# Shaping a minibinder for a HAD family hydrolase

The site on this HAD family hydrolase from a Marinimicrobia bacterium poses a mixed chemical problem. Leucine, isoleucine and aromatic side chains lie among lysines and polar amides, so a binder must cover nonpolar surface without stranding groups that need water or a partner.

Target sequence: MKYSGLMLDFGGVILKTPFEMHRLVEKKLNFKENTLNWYGPFDPKSDLLWLKMQANKISEQDYWREKSRLIGNLIGKRWTLRDYMTCCYHGFQESDIIRKEAREAIIKVKESGLSVGILTNEIEYFHGKEWMDALDILKNVEYLVDGSRTKVLKPNYRAYQFAIESSGLNANEIIFIDDQIRNVNGAKKSRLHAIYFDVTEPVQAFKIALDLLGVC

Starting binder, 72 residues: SKEELLAYIAYLYYEAAKEQAKSEGDDADDIEKELKVLLEVIDEYEDVEIESDEEGEKLSDEIEKKIKEKLK

Predicted complex (target, then binder):
């Protein structure tokens, strides 16, 4: 099979997770280290809510909304999900928030003349348009399908169809990377070559994807 | 405690789901059976009240036995 495109999730794959930003956020808010003590995939046994989300008992938005409420309470404020994401990602240099391995992969694939695109559920909803427009890495992306605009979220079949159509490619020409198990499974049902992105081992999925694309 | 027990079962589910997402073919199908069993157990016991560590240990033994039986 010859692959000609890379389709990436944004959160967790291109953007470091909030779990990975916690040490910087703690400094920003003058918290003691480890005050933000939910680790999701980095220590799943200690994060029951993360496990409930992974078992489809709550939505991803429900998970982050609850964590937003917890951190807001620590400073005596009622935080929304947007407030939490703003705290995690605004005011930092792009190199602090963007996964190095993802940046390198995007650039290599684009420089090889192959397609790079994004299929995300909530980039504008989580971060806002102004932050998105300022993000330099997105200039290397040929298409971006955002569920907050289409109102169709992964793992819904139509989310993948919108992205495949936007790519101009056939599904079997596309390698898809996502850090959420449900989204990987949905992509497989849409005939994408889906790779699960383990955020604790960020090199592995990109190496596999670049090899399959014949890049590097 | 109940919270600890449910967290452990959910952890087993999560680890199996990750393994399935990394797997292809027959290996992924075998894992699917395990995932269904673990979800059934989570659903069955999430409302069970546990008043002591002894009850939690007995329940843990019961659940482990049930999972083994359903996967045979």
């Amino acid at each position: 099979m010859k692959y000609s495109g890379l389709m990436l999730d944004f959160g967790g794959v291109i953007l470091k997770t909030p779990f990975e930003m916690h040490r910087l956020v703690e400094k920003k808010l003058n918290f003691k280290e480890n005050t933000l003590n939910w680790y999701g995939p980095f220590d799943p046994k200690s994060d029951l809510l993360w496990l409930k989300m992974q078992a489809n008992k709550i939505s991803e938005q429900d998970y982050w909304r609850e964590k937003s409420r917890l951190i807001g309470n620590l400073i005596g404020k009622r935080w929304t999900l947007r407030d939490y994401m703003t705290c995690c990602y605004h005011g930092f240099q792009e190199s602090d928030i963007i996964r190095k391995e993802a940046r390198e992969a995007i650039i290599k694939v684009k420089e090889s003349g192959l397609s790079v695109g994004i299929l995300t559920n909530e980039i504008e909803y989580f971060h806002g348009k102004e932050w998105m427009d300022a993000l330099d890495i997105l200039k290397n992306v040929e298409y971006l399908v955002d569920g907050s605009r289409t109102k169709v979220l992964k793992p819904n079949y139509r989310a993948y169809q919108f992205a495949i159509e936007s790519s101009g490619l056939n599904a079997n020409e596309i390698i898809f990377i996502d850090d959420q198990i449900r989204n990987v499974n949905g992509a497989k049902k849409s005939r994408l070559h889906a790779i699960y992105f383990d955020v604790t081992e960020p090199v592995q999925a990109f190496k596999i994807a670049l090899d399959l694309l014949g890049v590097c | 405690s109940k919270e600890e027990l449910l967290a452990y079962i959910a952890y087993l589910y999560y680890e199996a789901a990750k393994e399935q997402a990394k797997s292809e073919g027959d290996d992924a199908d075998d894992i699917e059976k395990e995932l269904k069993v673990l979800l059934e157990v989570i659903d069955e016991y999430e409302d069970v009240e546990i008043e002591s560590d002894e009850e939690g240990e007995k329940l843990s033994d019961e659940i482990e036995k049930k999972i083994k039986e359903k996967l045979k």

Every structure here is modelled, and each effect on binding comes from a calculation on the interface rather than from an experiment.

Each step alters the best design so far, called the reference, and is compared with it. Target residues are always marked as such, and all others belong to the binder.

## Along the first helix

Step 1. Tyr11 lies against target Pro44 and Lys45, and Tyr13 against target Ala55. What happens when Y11Q and Y13N replace both rings with amides?

Result: a predicted loss. Gln11 keeps only target Lys45, and Asn13 just grazes target Gln54 and Ala55. Leu39 now meets target Ala55, but the smaller polar side chains probably cover this surface less well than the rings.

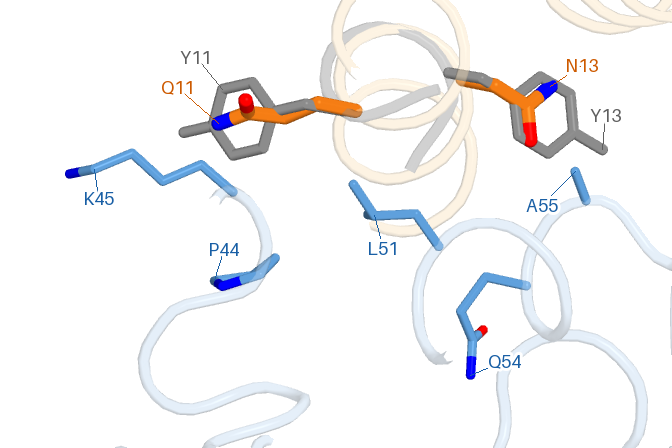
Y11Q and Y13N near target Pro44, Lys45 and Ala55, with old side chains gray, new ones orange and target residues blue. Only one of the repeated predictions is pictured each time, with dashes for its possible hydrogen bonds; some don't hold up in repeat predictions, and the text doesn't count them.

Step 2. Ala17 and Lys18 both touch target Ile181, and Lys18 also reaches target Tyr196. How do the larger side chains of A17M and K18R fare?

Result: the design ranks lower. Met17 still touches target Ile181, while Arg18 trades target Tyr196 for a salt bridge with target Asp198. Target Ile181 gains Ala21 but loses Tyr14, and Ala21 loses its backbone hydrogen bond to target Lys188. The added bulk may unsettle the helix.

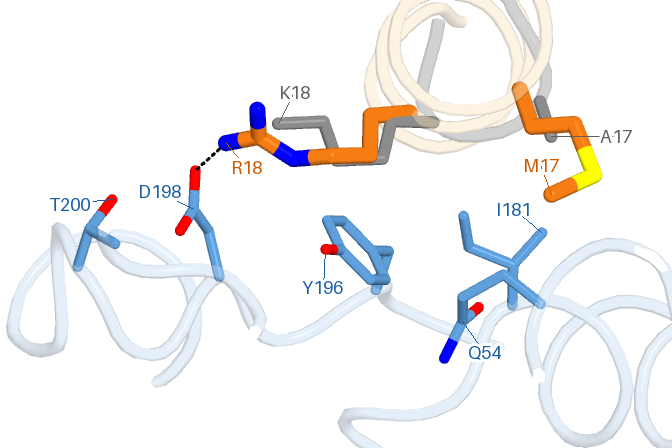
K18R and A17M beside target Ile181, Tyr196 and Asp198.

Step 3. Ala10 touches target Leu51. Tyr14 contacts target Pro44, Trp50, Leu51, Gln54 and Ile181, with a hydrogen bond to that tryptophan. What follows from A10V, Y11Q and Y14K together?

Result: a large predicted loss. The variant has no reliable bound arrangement, so its contacts cannot be read. Putting a charge into the largely nonpolar surroundings of position 14 is a plausible cause, though the other changes may contribute.

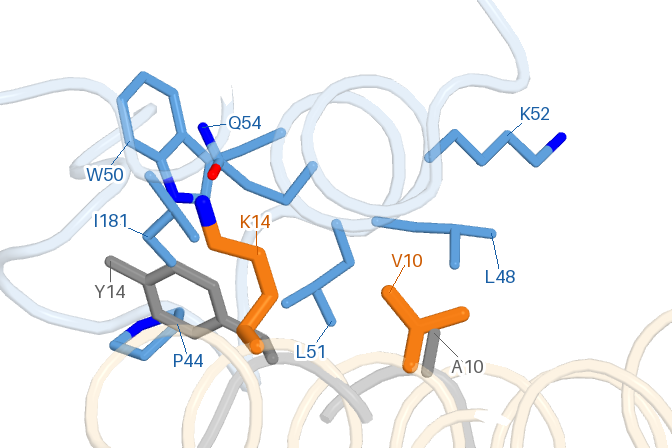
Y14K and A10V overlaid on the reference pose, near target Pro44, Trp50 and Leu51.

## The helix end and the flanking charges

Step 4. Ala21 and Lys22 rest on target Tyr196. Lys22 also pairs with target Asp198, and Asp43, in the second helix, with target Lys57. What do A21V, K22T and D43R do?

Result: they are expected to reduce affinity. Val21 adds packing on target Ile181 and Val184, but Thr22 and Arg43 hold no stable contact, and Tyr14 loses its hydrogen bond. Removing both salt bridges and bringing a positive charge near a target lysine may outweigh the extra packing.

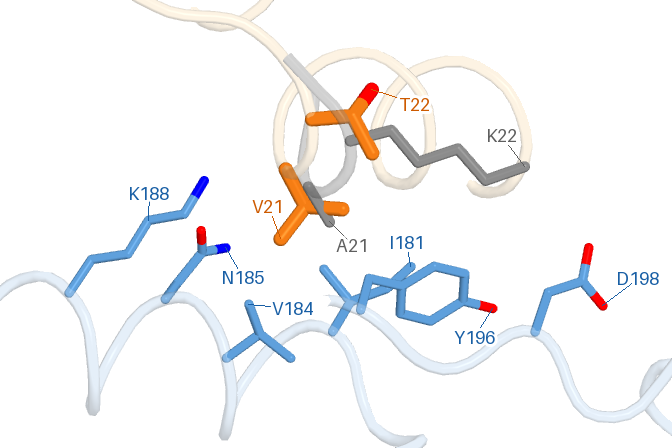
A21V and K22T near target Ile181, Val184, Tyr196 and Asp198.

Step 5. Glu15 brushes target Pro44, and Ile42 brushes target Lys57. How does the interface respond to E15H, I42G and D43E?

Result: the variant ranks lower. None of the new residues keeps a lasting contact, and the Tyr14 hydrogen bond disappears. Glu43 preserves the charge but not the salt bridge, perhaps because it is longer, or because glycine loosens the second helix.

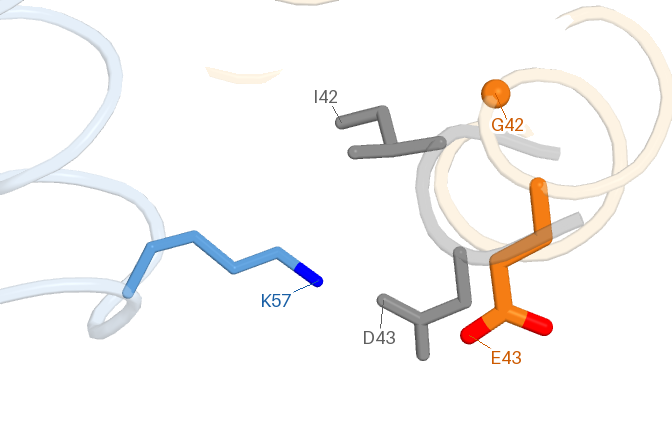
D43E and I42G beside target Lys57.

Step 6. Ala21 sits at the end of the first helix, and Glu46, in a loop, lies just within reach of target Lys57. What comes of A21R with E46L?

Result: a large predicted loss. Arg21 packs against target Ile181 and Tyr196 but loses the backbone bond to target Lys188, whose charge may repel it. Tyr14 loses its hydrogen bond, and Lys18 and Lys22 each lose some packing. New contacts from Leu46 to target Lys57 and from Ala7 to target Leu48 apparently cannot compensate.

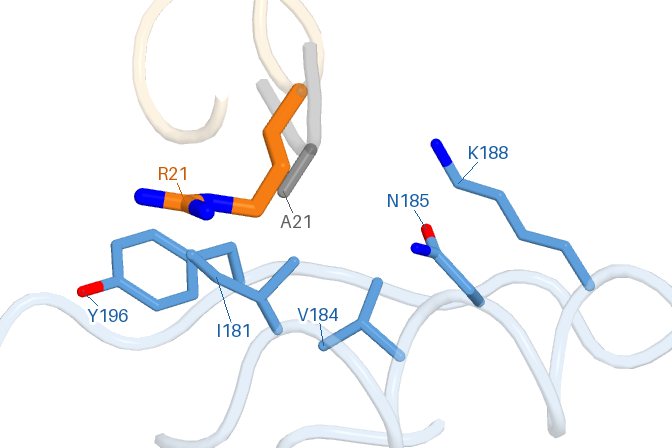
A21R among target Ile181, Lys188 and Tyr196.

## Facing the target's leucines

Step 7. Ala7 skims target Leu48 and Leu51, while Ala10 touches only the latter. What is the effect of A7T and A10Y?

Result: a predicted gain, and this design becomes the reference. Thr7 meets target Lys45, and Tyr10 spreads across target Leu48, Leu51, Lys52, Ala55 and Lys57. A broad ring suits both leucines and the hydrocarbon stems of lysines, making Tyr10 the likelier contributor, although neither change is tested alone. Glu46 also forms a salt bridge with target Lys52. The Tyr14 hydrogen bond is lost here too, so it seems dispensable.

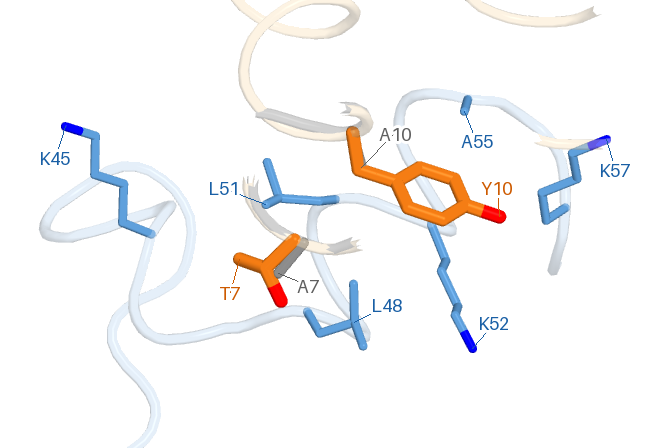
A10Y and A7T against target Lys45, Leu48, Leu51, Lys52, Ala55 and Lys57.

## Around target Asn185 and Lys188

Step 8. Ala21 lies near the positive charge of target Lys188. How does A21E fare alongside Y13L and D43A?

Result: the design ranks lower. Glu21 gains a salt bridge with target Lys188 and a hydrogen bond to target Asn185. However, Leu13 hardly reaches target Ala55, Ala43 cannot pair with target Lys57, and Ser23 loses its backbone bond to target Lys188. The new polar contacts may not repay those losses.

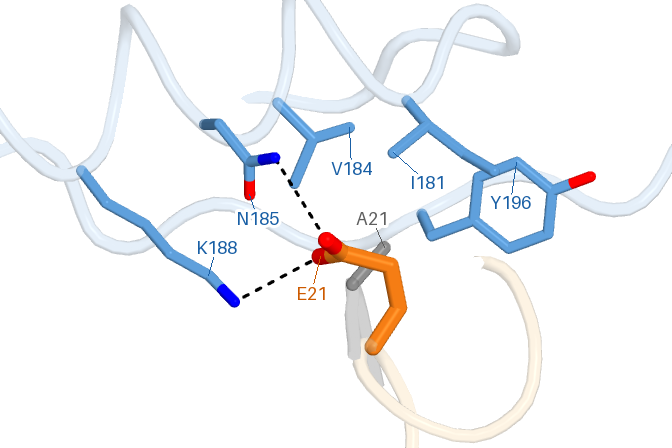
A21E near target Ile181, Asn185, Lys188 and Tyr196.

Step 9. What happens when Y11E exchanges a ring for an acid near target Lys45, and A21H adds a ring near target Tyr196?

Result: the pair is expected to reduce affinity. Glu11 touches target Lys45 without forming a salt bridge and gives up target Pro44, as Gln11 did. His21 keeps the alanine's contacts, but Lys22 leaves target Tyr196 and Ser23 loses its backbone bond. Lost ring coverage and crowding at the helix end could both matter.

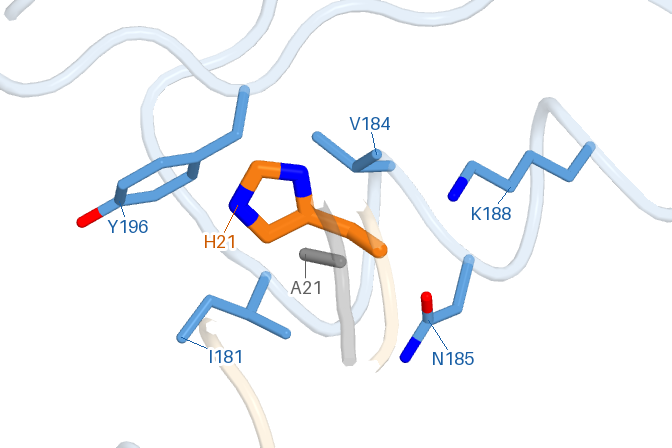
A21H near target Ile181, Lys188 and Tyr196.

Step 10. Ser23 bonds to target Lys188 through the backbone, while Leu38 and Ser60, in the second and third helices, make no steady contact. What do S23A, L38I and S60K bring?

Result: the variant ranks higher and is the new reference. Ala23 keeps the backbone bond, and Ile38 and Lys60 stay off the target. New contacts arise elsewhere: Leu6 with target Leu48, Tyr11 with target Leu51, and a hydrogen bond from Gln20 to target Asn185. The changed residues' own contacts do not explain the gain, which may reflect a shift in how the binder sits.

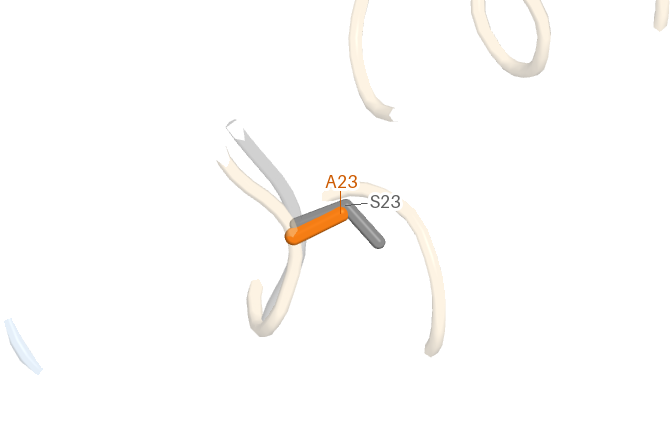
S23A, with no target residue close enough to be drawn.

Step 11. Ala17 touches target Ile181, Glu19 has no regular partner, and Gln20 bonds to target Asn185. What is the outcome of A17Q, E19R and Q20L?

Result: no clear predicted change, so the reference stays. Gln17 adds a hydrogen bond to the backbone of target Gln54, Arg19 finds no partner, and Leu20 packs against target Asn185 instead of bonding to it. Lys18, Ala21 and Lys22 each shed some packing, so gains and losses may cancel.

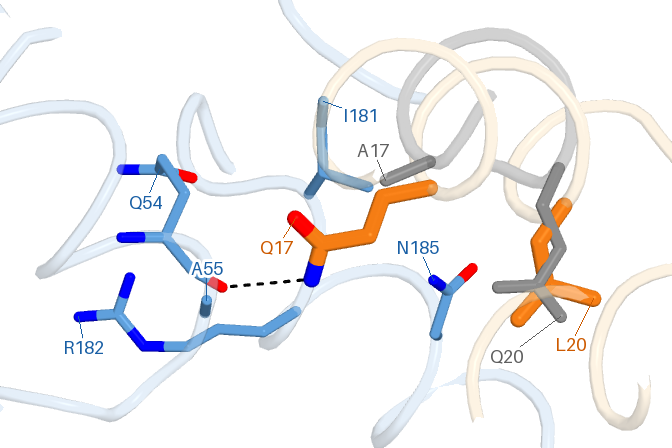
A17Q and Q20L near target Gln54, Ile181 and Asn185.

Step 12. Leu6 rests on target Leu48, and Ala21 on target Ile181 and Tyr196. How do L6Q and A21V compare?

Result: they are expected to enhance affinity, and both are carried forward. Gln6 still packs against target Leu48. Val21 extends to target Val184 and keeps the backbone bond to target Lys188, although Tyr14 and Lys18 lose some packing. A compact branched side chain plausibly suits this nonpolar patch, which suggests that its companion changes caused the loss in step 4. Gln6 may share the credit here.

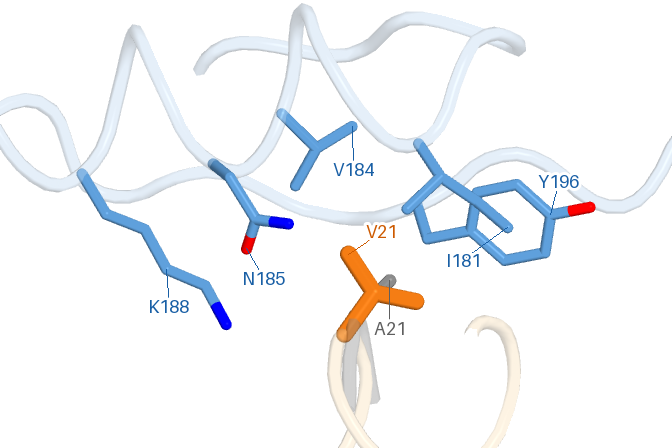
A21V against target Ile181, Val184, Lys188 and Tyr196.

## The tyrosines and the interface rim

Step 13. Tyr13 covers target Ala55, with Leu39 and Ile42 at the fringe near target Lys57. What follows from Y13S, L39I and I42Y?

Result: the design ranks far lower. None of the three new residues holds on to the target. Asp43 loses its salt bridge and Tyr11 leaves target Leu51, though Tyr14 and Lys18 regain some packing. Serine is probably too small to replace the ring, and Tyr42 may disturb the neighboring charge pair.

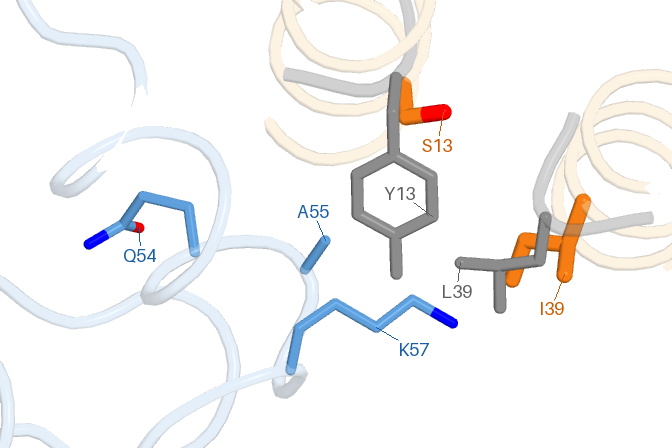
Y13S and L39I near target Gln54, Ala55 and Lys57.

Step 14. Y14F removes the hydroxyl facing target Trp50, and L39I reshapes a fringe side chain. What is their joint effect?

Result: predicted affinity is about the same, and neither is kept. Phe14 retains the tyrosine's packing and adds target Ile181, while Ile39 remains marginal. The hydroxyl appears unnecessary, and L39I looks an unlikely cause of the previous loss.

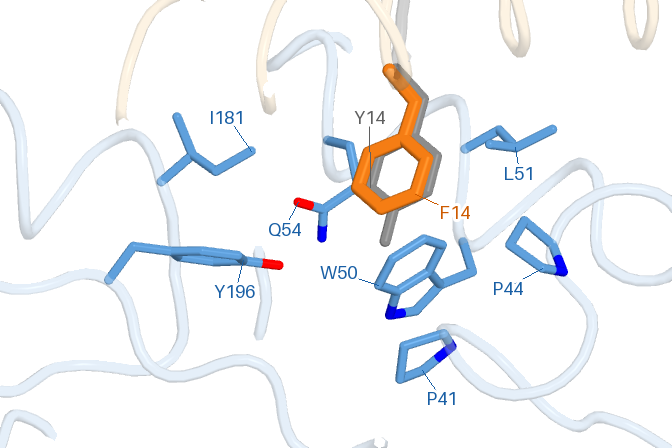
Y14F among target Pro44, Trp50, Leu51, Gln54 and Ile181.

Step 15. Y14L removes the ring altogether, while Q20L and V21S swap the polar and nonpolar roles at the helix end. How does this combination fare?

Result: it ranks about level, leaving the reference in place. Leu14 touches the same target residues as tyrosine, so nonpolar bulk may be enough there. Leu20 packs against target Asn185. Ser21 gives up the valine's packing but makes backbone hydrogen bonds with target Asn185 and Lys188, a possible compensation.

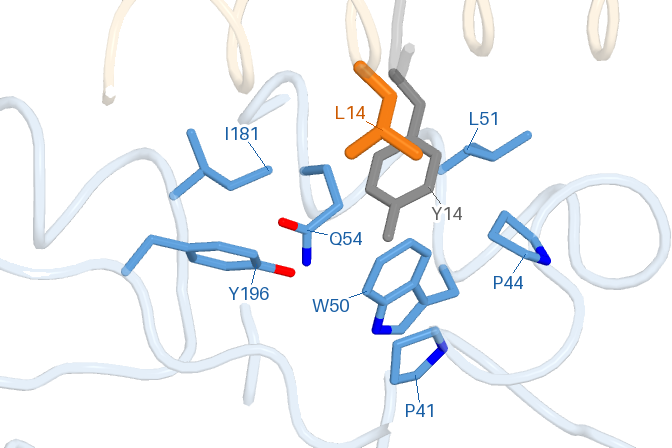
Y14L among target Pro44, Trp50, Leu51 and Gln54.

Step 16. Thr7 touches target Lys45, and Tyr13 touches target Ala55. What do T7N and Y13A do?

Result: a predicted loss. Asn7 switches to target Leu48, which Glu3 no longer touches, and Ala13 makes no lasting contact. Every replacement of Tyr13 has weakened its contact and accompanied a lower rank, suggesting that the ring matters, although it is never changed alone.

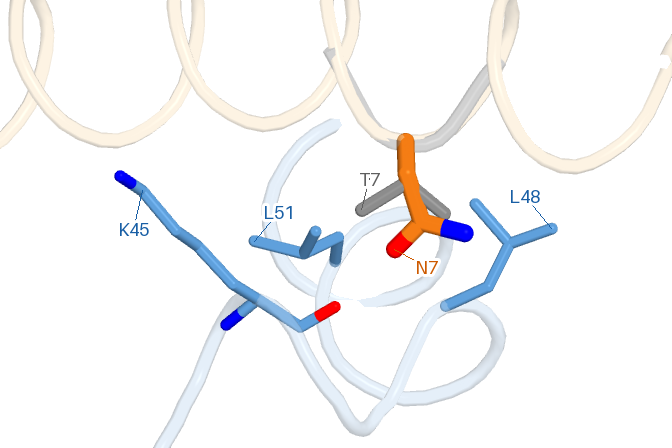
T7N near target Lys45, Leu48 and Leu51.

Step 17. Gln20 bonds to target Asn185, and Ala23 now only grazes target Lys188. What comes of Q20A and A23K?

Result: the variant ranks lower. Ala20 loses touch with the target, and Lys23 places a like charge near target Lys188. Tyr10 also leaves target Leu48, while Gln6 gains a hydrogen bond to target Lys52, and Tyr14 and Lys18 return to target Ile181. Since leucine was tolerated at position 20, reach may matter more there than hydrogen bonding.

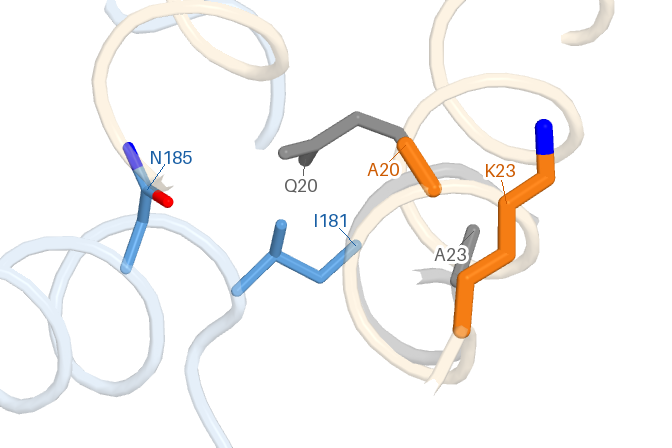
Q20A and A23K, with target Ile181 and Asn185.

## What this target wants

The best design comes from step 12 and carries L6Q, A7T, A10Y, A21V, S23A, L38I and S60K. It ranks far higher than the start, and its interface is predicted with confidence.

Final binder: SKEELQTYIYYLYYEAAKEQVKAEGDDADDIEKELKVILEVIDEYEDVEIESDEEGEKLKDEIEKKIKEKLK

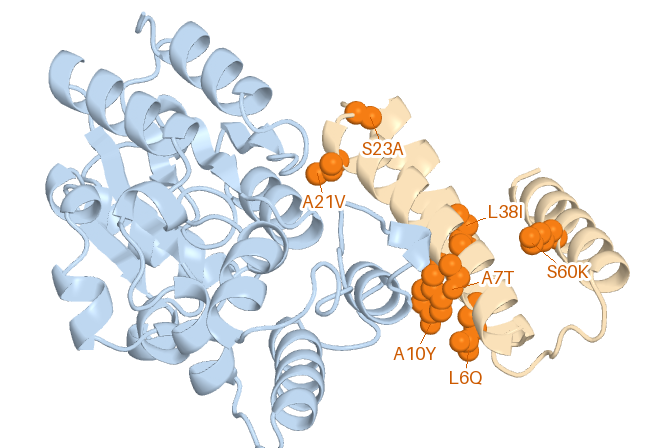
The final complex, with the target pale blue, the binder pale orange and side chains that differ from the start as orange spheres.

The predictions favor a broad nonpolar face on the binder's first helix. Tyr10 spans the patch around target Leu48 and Leu51, Tyr11 covers target Pro44 and Lys45, and Tyr13 reaches target Ala55. Position 14 suits a sizeable hydrophobic side chain against target Trp50, with tyrosine, phenylalanine and leucine all tolerated.

At the helix end, the models favor a side chain at position 20 long enough to reach target Asn185, and a compact one at 21. Valine there packs on target Ile181, Val184 and Tyr196 and keeps the backbone bond to target Lys188, though serine is tolerated in combination. On the flanks, Lys22 against target Tyr196 and Asp43 paired with target Lys57 appear worth keeping.

The predictions disfavor replacing Tyr11 or Tyr13 with smaller side chains, putting lysine at position 14, and bringing positive charges near target Lys57 or Lys188. Each of these lessons is inferred from changes made in groups.